The target is a DUF4440 domain-containing protein from Ascaridoidea, possibly a single domain of a longer chain. The site combines a loop, a neighbouring helical stretch and the edge of a sheet, and the binder is a nanobody. All structures and binding effects here are computed, not measured.

Target sequence: MKGIAEIQKLHDDLGALRKAGKYEEALKHCTEDCYFMTPLKSSYSAKEALEVAKNPVVQEYSKADSKVTVDDVKVTGDFAADRGHFVIQKDGEKKGSYLAIWKKDGDSWKLAAICFNFTMEQ

Starting nanobody: QVQLVESGGGLVQTGDSLRLSCAASGRTSSIFSMGWFRQAPGKERELVAAIFSFDGSTYYADFAKGRFTISRDNAKNMLYLRMSSLKPEDTAVYYCAASRGLLLESGDDDDDYWGQGTQVTVSS

Predicted complex (target, then binder):
Amino acid sequence: MKGIAEIQKLHDDLGALRKAGKYEEALKHCTEDCYFMTPLKSSYSAKEALEVAKNPVVQEYSKADSKVTVDDVKVTGDFAADRGHFVIQKDGEKKGSYLAIWKKDGDSWKLAAICFNFTMEQ
Amino acid sequence: QVQLVESGGGLVQTGDSLRLSCAASGRTSSIFSMGWFRQAPGKERELVAAIFSFDGSTYYADFAKGRFTISRDNAKNMLYLRMSSLKPEDTAVYYCAASRGLLLESGDDDDDYWGQGTQVTVSS
Repeated sequence: MKGIAEIQKLHDDLGALRKAGKYEEALKHCTEDCYFMTPLKSSYSAKEALEVAKNPVVQEYSKADSKVTVDDVKVTGDFAADRGHFVIQKDGEKKGSYLAIWKKDGDSWKLAAICFNFTMEQ
Repeated sequence: QVQLVESGGGLVQTGDSLRLSCAASGRTSSIFSMGWFRQAPGKERELVAAIFSFDGSTYYADFAKGRFTISRDNAKNMLYLRMSSLKPEDTAVYYCAASRGLLLESGDDDDDYWGQGTQVTVSS
């Protein structure tokens, strides 16, 4: 029953690492085969994730003030399904939602997949 | 397929202004972002500015902030770059670019589209 708080902390920690430019450190919280399905580009694997994170446009989004809120976590075996929403302050308020899959790795969770999109407001 | 055609380049003097244009045609409804890159001889291509279709937000490289303005006319499928206070170091071929995702120059040929470029030369 500690799933939401534990996953929330992981999101907060990853956000702080990315905001500080510590992209290699953030990727240590991902599985080797982590998969990203995002509006940045065609879906990509962990092999490309560092170069994507270092893209100047991505860095501006990473450095912007933001908040990720975990709405629900469902745990089955070694996997957790985590859905939530986010707000980013970049040229006004940008909102979106995500689905993430975490895989247990010892006593902690590593991100195995994430999908997110922006909410189309206007 | 999306096709991009640049125009408006030329020879100008230090301090001048110049406006580049890029006409987009084809399946333009799938474009998520557009922008301008530049490449000087012997140098790596670099992002100058970008604009995103979904909300009109923009990105500018540090050297462009305060001097260059990117804009888009959705009705005409035109992208513009107004360059002011031009310097000799702005001399380069300028490329219009488009992407089906947020990232220009994503590395995926299916996502990225490029114009042929337009030369801008800024003399002392």

Numbering is sequential along each chain, not by an antibody scheme. Initially the binder's CDR3 lies along the target's Pro39 to Ser42 loop, while CDR2 reaches the helix around Val57 and the region around Lys94. Mutations always refer to the binder, and each trial is compared with the incumbent, the best design so far.

Trial 1 is Phe32Gln + Glu105Phe. Phe32 in CDR1 grazes the target's Pro39, and Glu105 in CDR3 has no lasting contact. Predicted affinity increases, and both mutations are kept. Gln32 stays clear of the target, while Phe105 lies against its Lys41, Glu51, Val52 and Asn55, and the binder's Leu104 gains a backbone hydrogen bond to Asn55. This trial alone cannot assign the credit.

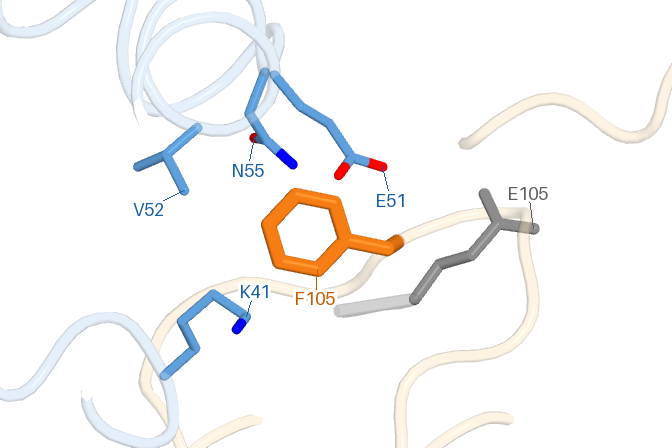
Glu105Phe beside Lys41, Glu51, Val52 and Asn55, with the old side chain gray, the new one orange and target residues blue. Dashes in these pictures mark polar contacts in a single prediction; a bond that most other predictions lack is treated as absent in the text.

Trial 2, Asp111Glu, lengthens a CDR3 residue that hydrogen-bonds to the backbone and side chain of the target's Ser42. Computed binding is essentially unchanged, so Asp stays. Glu loses the backbone bond but keeps the other, which apparently suffices here.

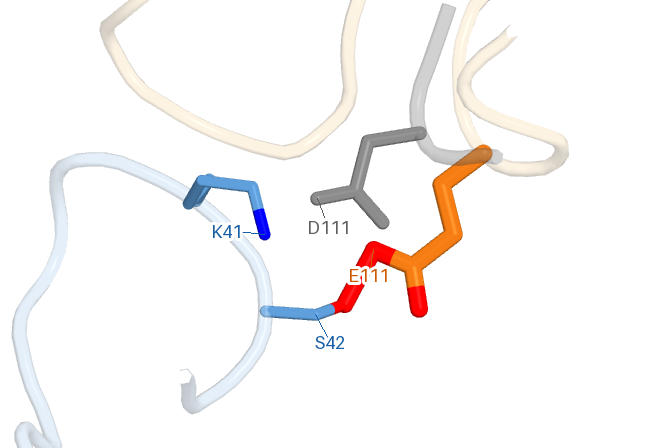
Asp111Glu with the target's Lys41 and Ser42.

Trial 3, Tyr59Thr, replaces a CDR2 ring resting on the target's Pro56, Val57 and Glu60. The modelled interaction gets much weaker. Thr reaches only Glu60, and the binder's Lys65 loses its salt bridge to that residue. In this incumbent, the smaller side chain seems to leave the helix poorly held.

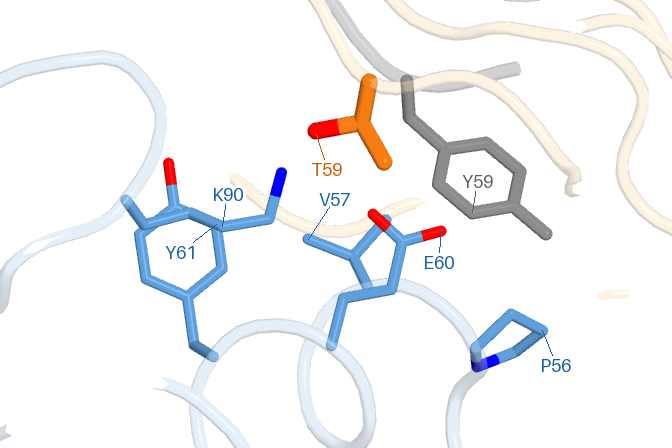
Tyr59Thr near the target's Pro56, Val57 and Glu60.

Trial 4, Phe105Glu, removes the ring lying against the target's Lys41, Glu51, Val52 and Asn55. Predicted affinity hardly moves, and the incumbent stands. Glu makes no lasting contact, and Leu104's bond to Asn55 disappears. Since this variant differs from the start only by Phe32Gln, that mutation probably supplied much of the first gain, though contacts do not show how.

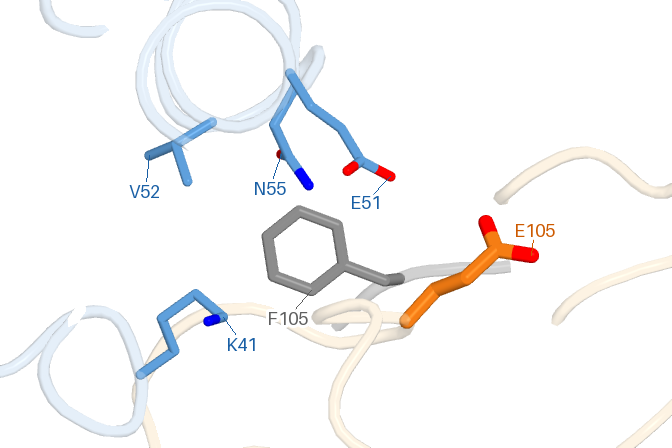
Phe105Glu with the target's Lys41, Glu51, Val52 and Asn55.

In trial 5, Tyr59Leu puts an aliphatic side chain where the ring meets the target's Pro56, Val57 and Glu60. Computed binding goes down sharply. Leu keeps Val57 and Glu60 but misses Pro56, and the binder loses both the Lys65 salt bridge and Phe105's contact with Val52. Hydrophobicity alone does not appear to replace Tyr here.

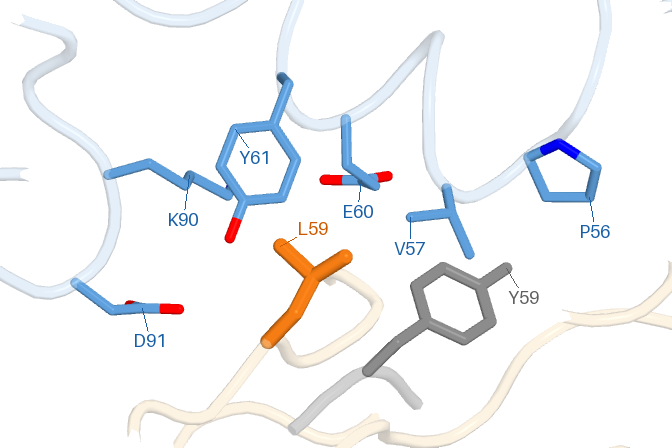
Tyr59Leu beside the target's Pro56, Val57 and Glu60.

Trial 6, Phe105Met, exchanges the ring against the target's Lys41, Glu51, Val52 and Asn55 for a flexible chain. The modelled interaction gets stronger, and Met is carried forward. It touches only Glu51, so added contact cannot explain the gain; it may simply fit with less strain.

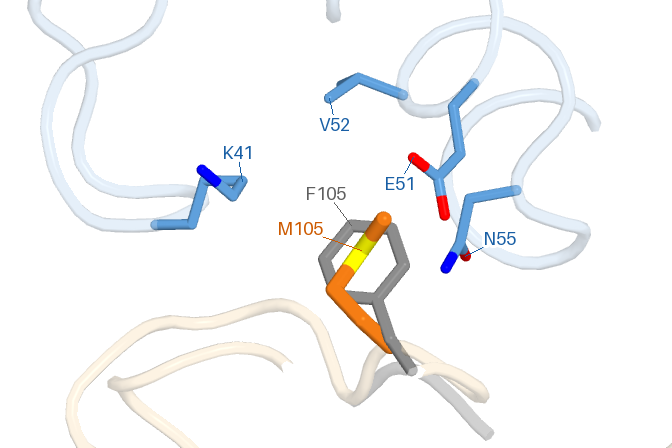
Phe105Met among the target's Lys41, Glu51, Val52 and Asn55.

Trial 7 is Ser57Thr + Tyr59Asp. Ser57 in CDR2 brushes the target's Tyr61 and Asp91, while Tyr59 covers Pro56, Val57 and Glu60. The pair is predicted to weaken binding greatly, and the nanobody can no longer be placed reliably. Repulsion between Asp59 and the target's Glu60 is plausible, but neither mutation is tested alone.

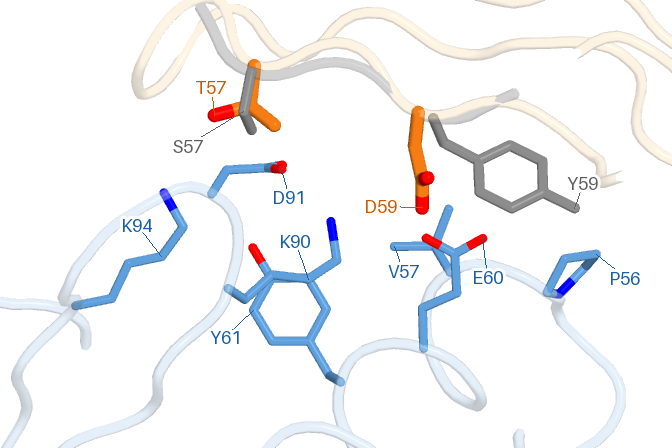
Ser57Thr + Tyr59Asp near the target's Pro56, Val57, Glu60, Tyr61 and Asp91.

Trial 8, Leu103Lys, alters a CDR3 residue nestled among the target's Leu40, Asn55, Val57 and Val58, with a backbone hydrogen bond to Leu40. Predicted affinity decreases steeply, and the binding geometry becomes uncertain. Burying a charge in this largely nonpolar pocket is the likely cost.

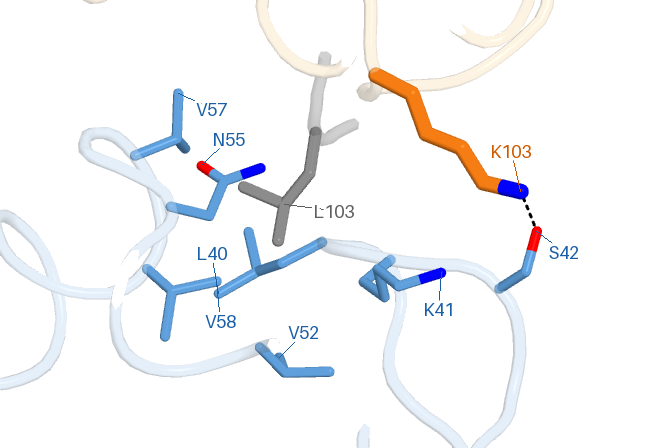
Leu103Lys with the target's Leu40, Asn55, Val57 and Val58.

Trial 9, Asp111Thr, changes the carboxylate bonded to the target's Ser42. Computed binding falls a long way, leaving no dependable model of the complex. A short, neutral hydroxyl probably cannot reproduce those hydrogen bonds.

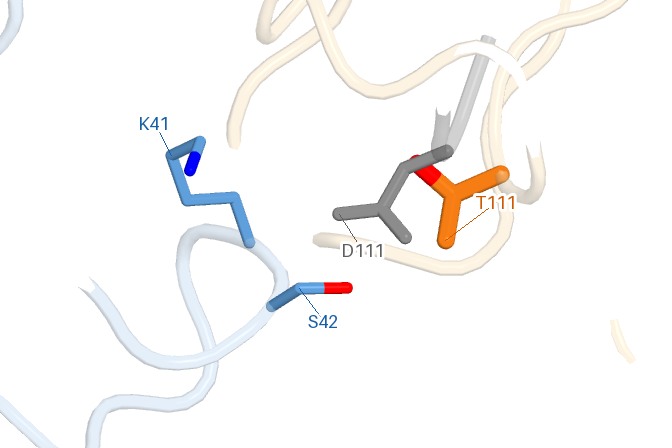
Asp111Thr beside the target's Lys41 and Ser42.

Trial 10 applies Tyr59Thr with Met105 now present; Tyr still rests on the target's Pro56, Val57 and Glu60. Predicted affinity increases, and Thr joins the incumbent. It touches Val57 and Glu60, while CDR2 gains contacts elsewhere: Phe52 meets the target's Tyr61, Ser57 hydrogen-bonds to Lys94, and Thr58 forms a backbone hydrogen bond with Lys90. Removing the ring may let CDR2 settle closer. Only position 105 differs from trial 3, suggesting that the two positions are coupled.

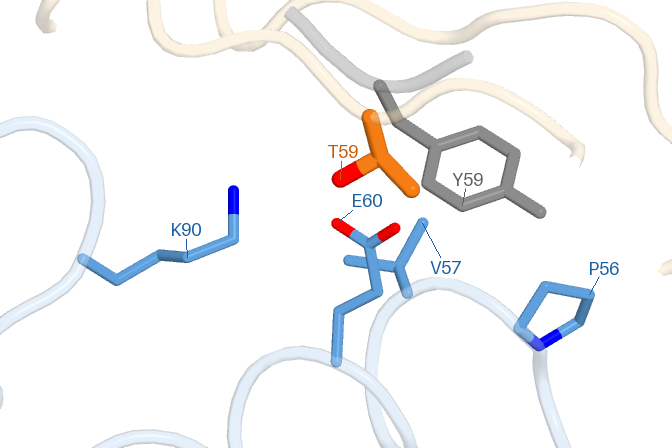
Tyr59Thr with the target's Pro56, Val57, Glu60 and Lys90.

Trial 11 applies Asp111Glu to this incumbent, where Asp still bonds to the target's Ser42. The modelled interaction becomes far weaker. Glu keeps those bonds and adds contact with Lys41, but CDR2 loses its hold on the target's Met120, Lys90 and Val57, and the binder's Asp62 approaches the like-charged Glu60. The extra length, tolerated earlier, may now displace the reseated CDR2.

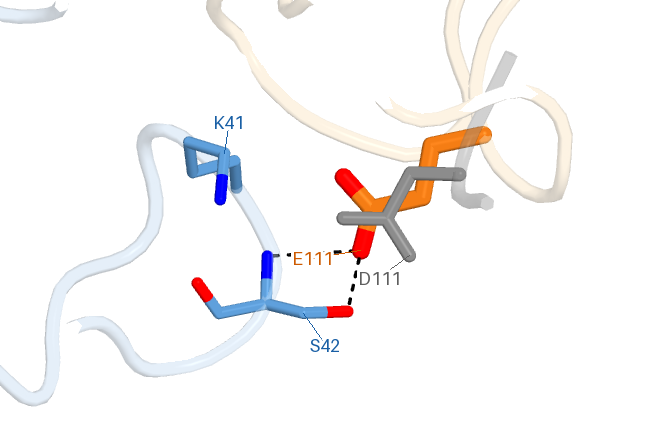
Asp111Glu next to the target's Lys41 and Ser42.

Trial 12 is Ser57His + Leu103Arg. Ser57 hydrogen-bonds to the target's Lys94, and Leu103 sits among Leu40, Asn55, Val57 and Val58. Computed binding goes down heavily, with no trustworthy placement of the binder. Another charge in the pocket would echo trial 8, although His57 may contribute.

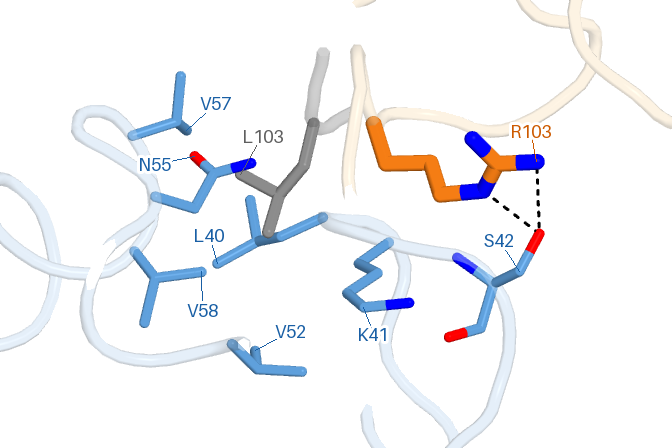
Leu103Arg with the target's Leu40, Asn55, Val57 and Val58.

Trial 13, Ser106Pro, concerns a CDR3 residue with no persistent target contact. It is predicted to weaken binding substantially. Pro makes no contact either, and at the target's Lys94 the binder loses Ser57's hydrogen bond while Asp55 moves into contact. These shifts explain little; proline may restrict a backbone shape the loop needs.

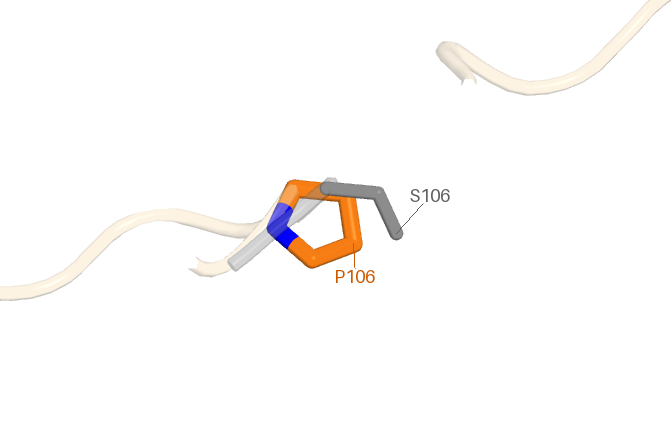
Ser106Pro, with no target residue close enough to be drawn.

Trial 14, Leu102Ala, trims a CDR3 residue that contacts the target's Pro39, Leu40 and Phe118 and pairs with the backbone of the first two. Predicted affinity drops markedly, and the complex loses a well-defined arrangement. Ala could make the same backbone bonds, so the missing hydrophobic bulk is the probable cause.

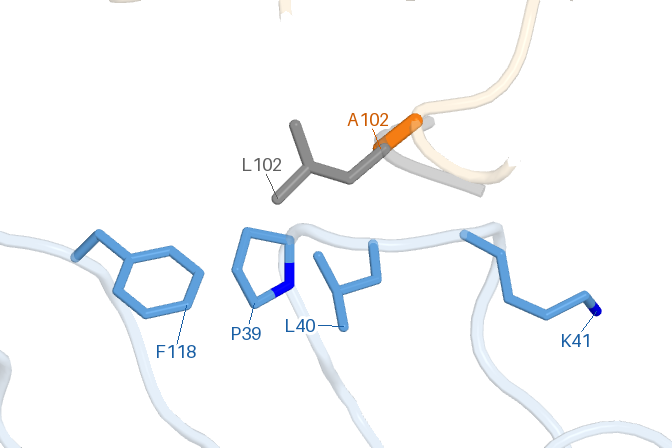
Leu102Ala beside the target's Pro39, Leu40 and Phe118.

Trial 15, Leu104Ile, changes a residue whose only link to the target is a backbone hydrogen bond with Asn55. Computed binding goes up, and Ile is retained. The bond persists, and neighbouring Met105 now also reaches the target's Lys41 and Val52. Branching nearer the backbone may steady the loop in a useful shape.

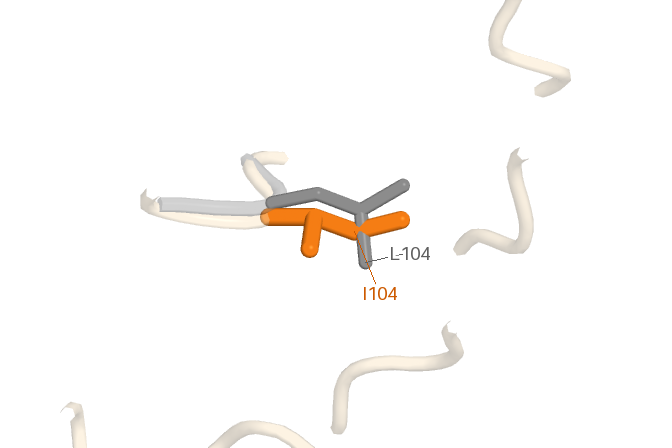
Leu104Ile, with no target residue near enough to appear.

Trial 16, Thr59Tyr, restores the ring where Thr touches the target's Val57 and Glu60. The modelled interaction gets weaker, so Thr stays. Tyr regains Pro56, but the CDR2 contacts with Tyr61, Lys94 and Lys90 acquired in trial 10 vanish, supporting the idea that the ring holds CDR2 away.

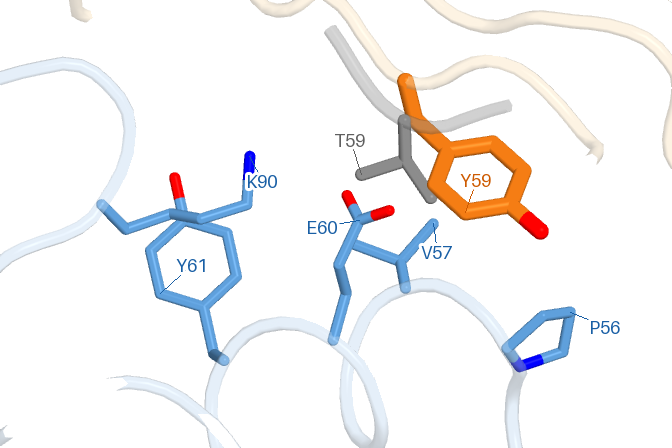
Thr59Tyr near the target's Pro56, Val57, Glu60, Tyr61 and Lys90.

Trial 17, Gly101Trp, adds bulk where CDR3 skims the target's Pro39, Leu40 and Lys41. Predicted affinity is about level, and Gly remains. Trp covers those residues and Ser42, but Leu102's backbone bond to Leu40, Ile104's bond to Asn55 and Met105's contact with Val52 are lost. Gains and losses seem to cancel.

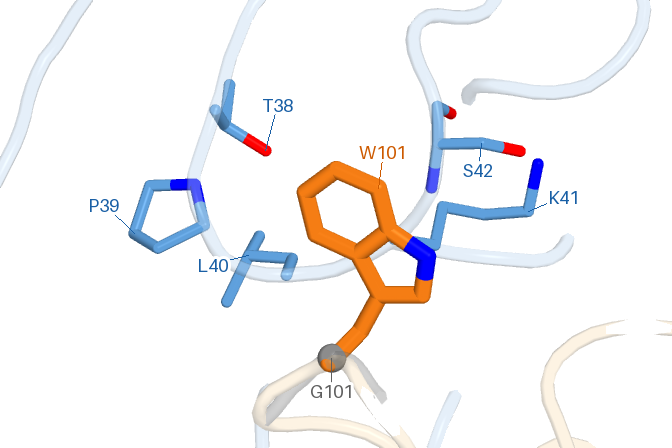
Gly101Trp along the target's Pro39, Leu40, Lys41 and Ser42.

Trial 18 is Phe52Val + Asp111Phe. Phe52 leans on the target's Val57 and Tyr61, and Asp111 bonds to Ser42. Computed binding goes down severely, and no reliable complex emerges. Both aromatic packing and polar bonding are presumably sacrificed, but their shares cannot be separated.

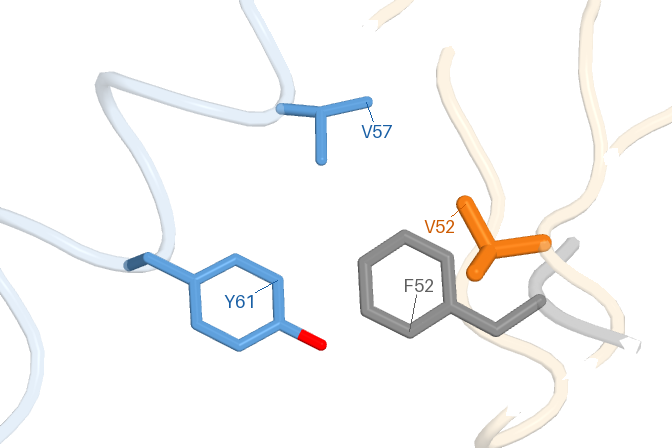
Phe52Val with the target's Val57 and Tyr61.

The best design is the incumbent from trial 15, carrying Phe32Gln + Tyr59Thr + Leu104Ile + Glu105Met. Its predicted affinity is far higher than the starting nanobody's, and its interface is modelled with confidence.

Final nanobody: QVQLVESGGGLVQTGDSLRLSCAASGRTSSIQSMGWFRQAPGKERELVAAIFSFDGSTTYADFAKGRFTISRDNAKNMLYLRMSSLKPEDTAVYYCAASRGLLIMSGDDDDDYWGQGTQVTVSS

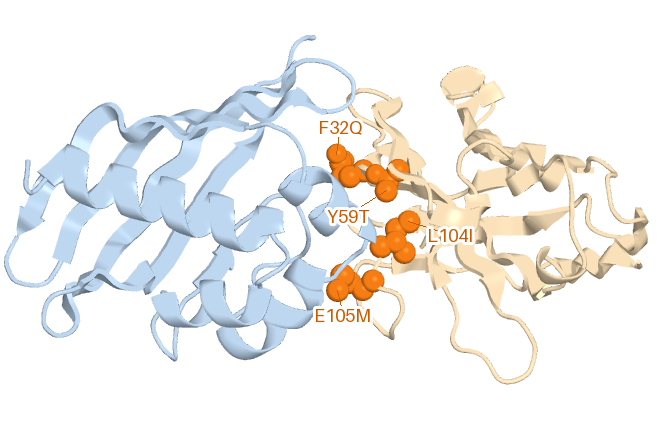
The final complex, with the target pale blue, the binder pale orange and side chains that differ from the start as orange spheres.

Against this target, the predictions favor a hydrophobic CDR3 core paired with the backbone of the target's Pro39 and Leu40: the binder's Leu102 toward Phe118, and Leu103 toward Val57 and Val58. Next to it, they favor Ile104 and a flexible Met105 across the target's Lys41, Glu51 and Val52. The target's Ser42 is best served by a carboxylate at binder position 111, with Asp safer than Glu.

In CDR2, the favored arrangement has Phe52 against the target's Val57 and Tyr61, and Ser57 and Thr58 hydrogen-bonded to Lys94 and Lys90. Salt bridges from the binder's Asp55, Lys65 and Asp109 to the target's Lys94, Glu60 and Lys41 surround the core, though none is mutated directly. Position 59 prefers Thr alongside Met105, but Tyr alongside Phe105. Gln32 is worth keeping despite making no contact.

The predictions argue against positive charge at binder position 103, shrinking Leu102, removing the carboxylate at 111 and placing proline at 106. Extra bulk at 101 brings no predicted gain, and any mutation is best reassessed once other interface positions change.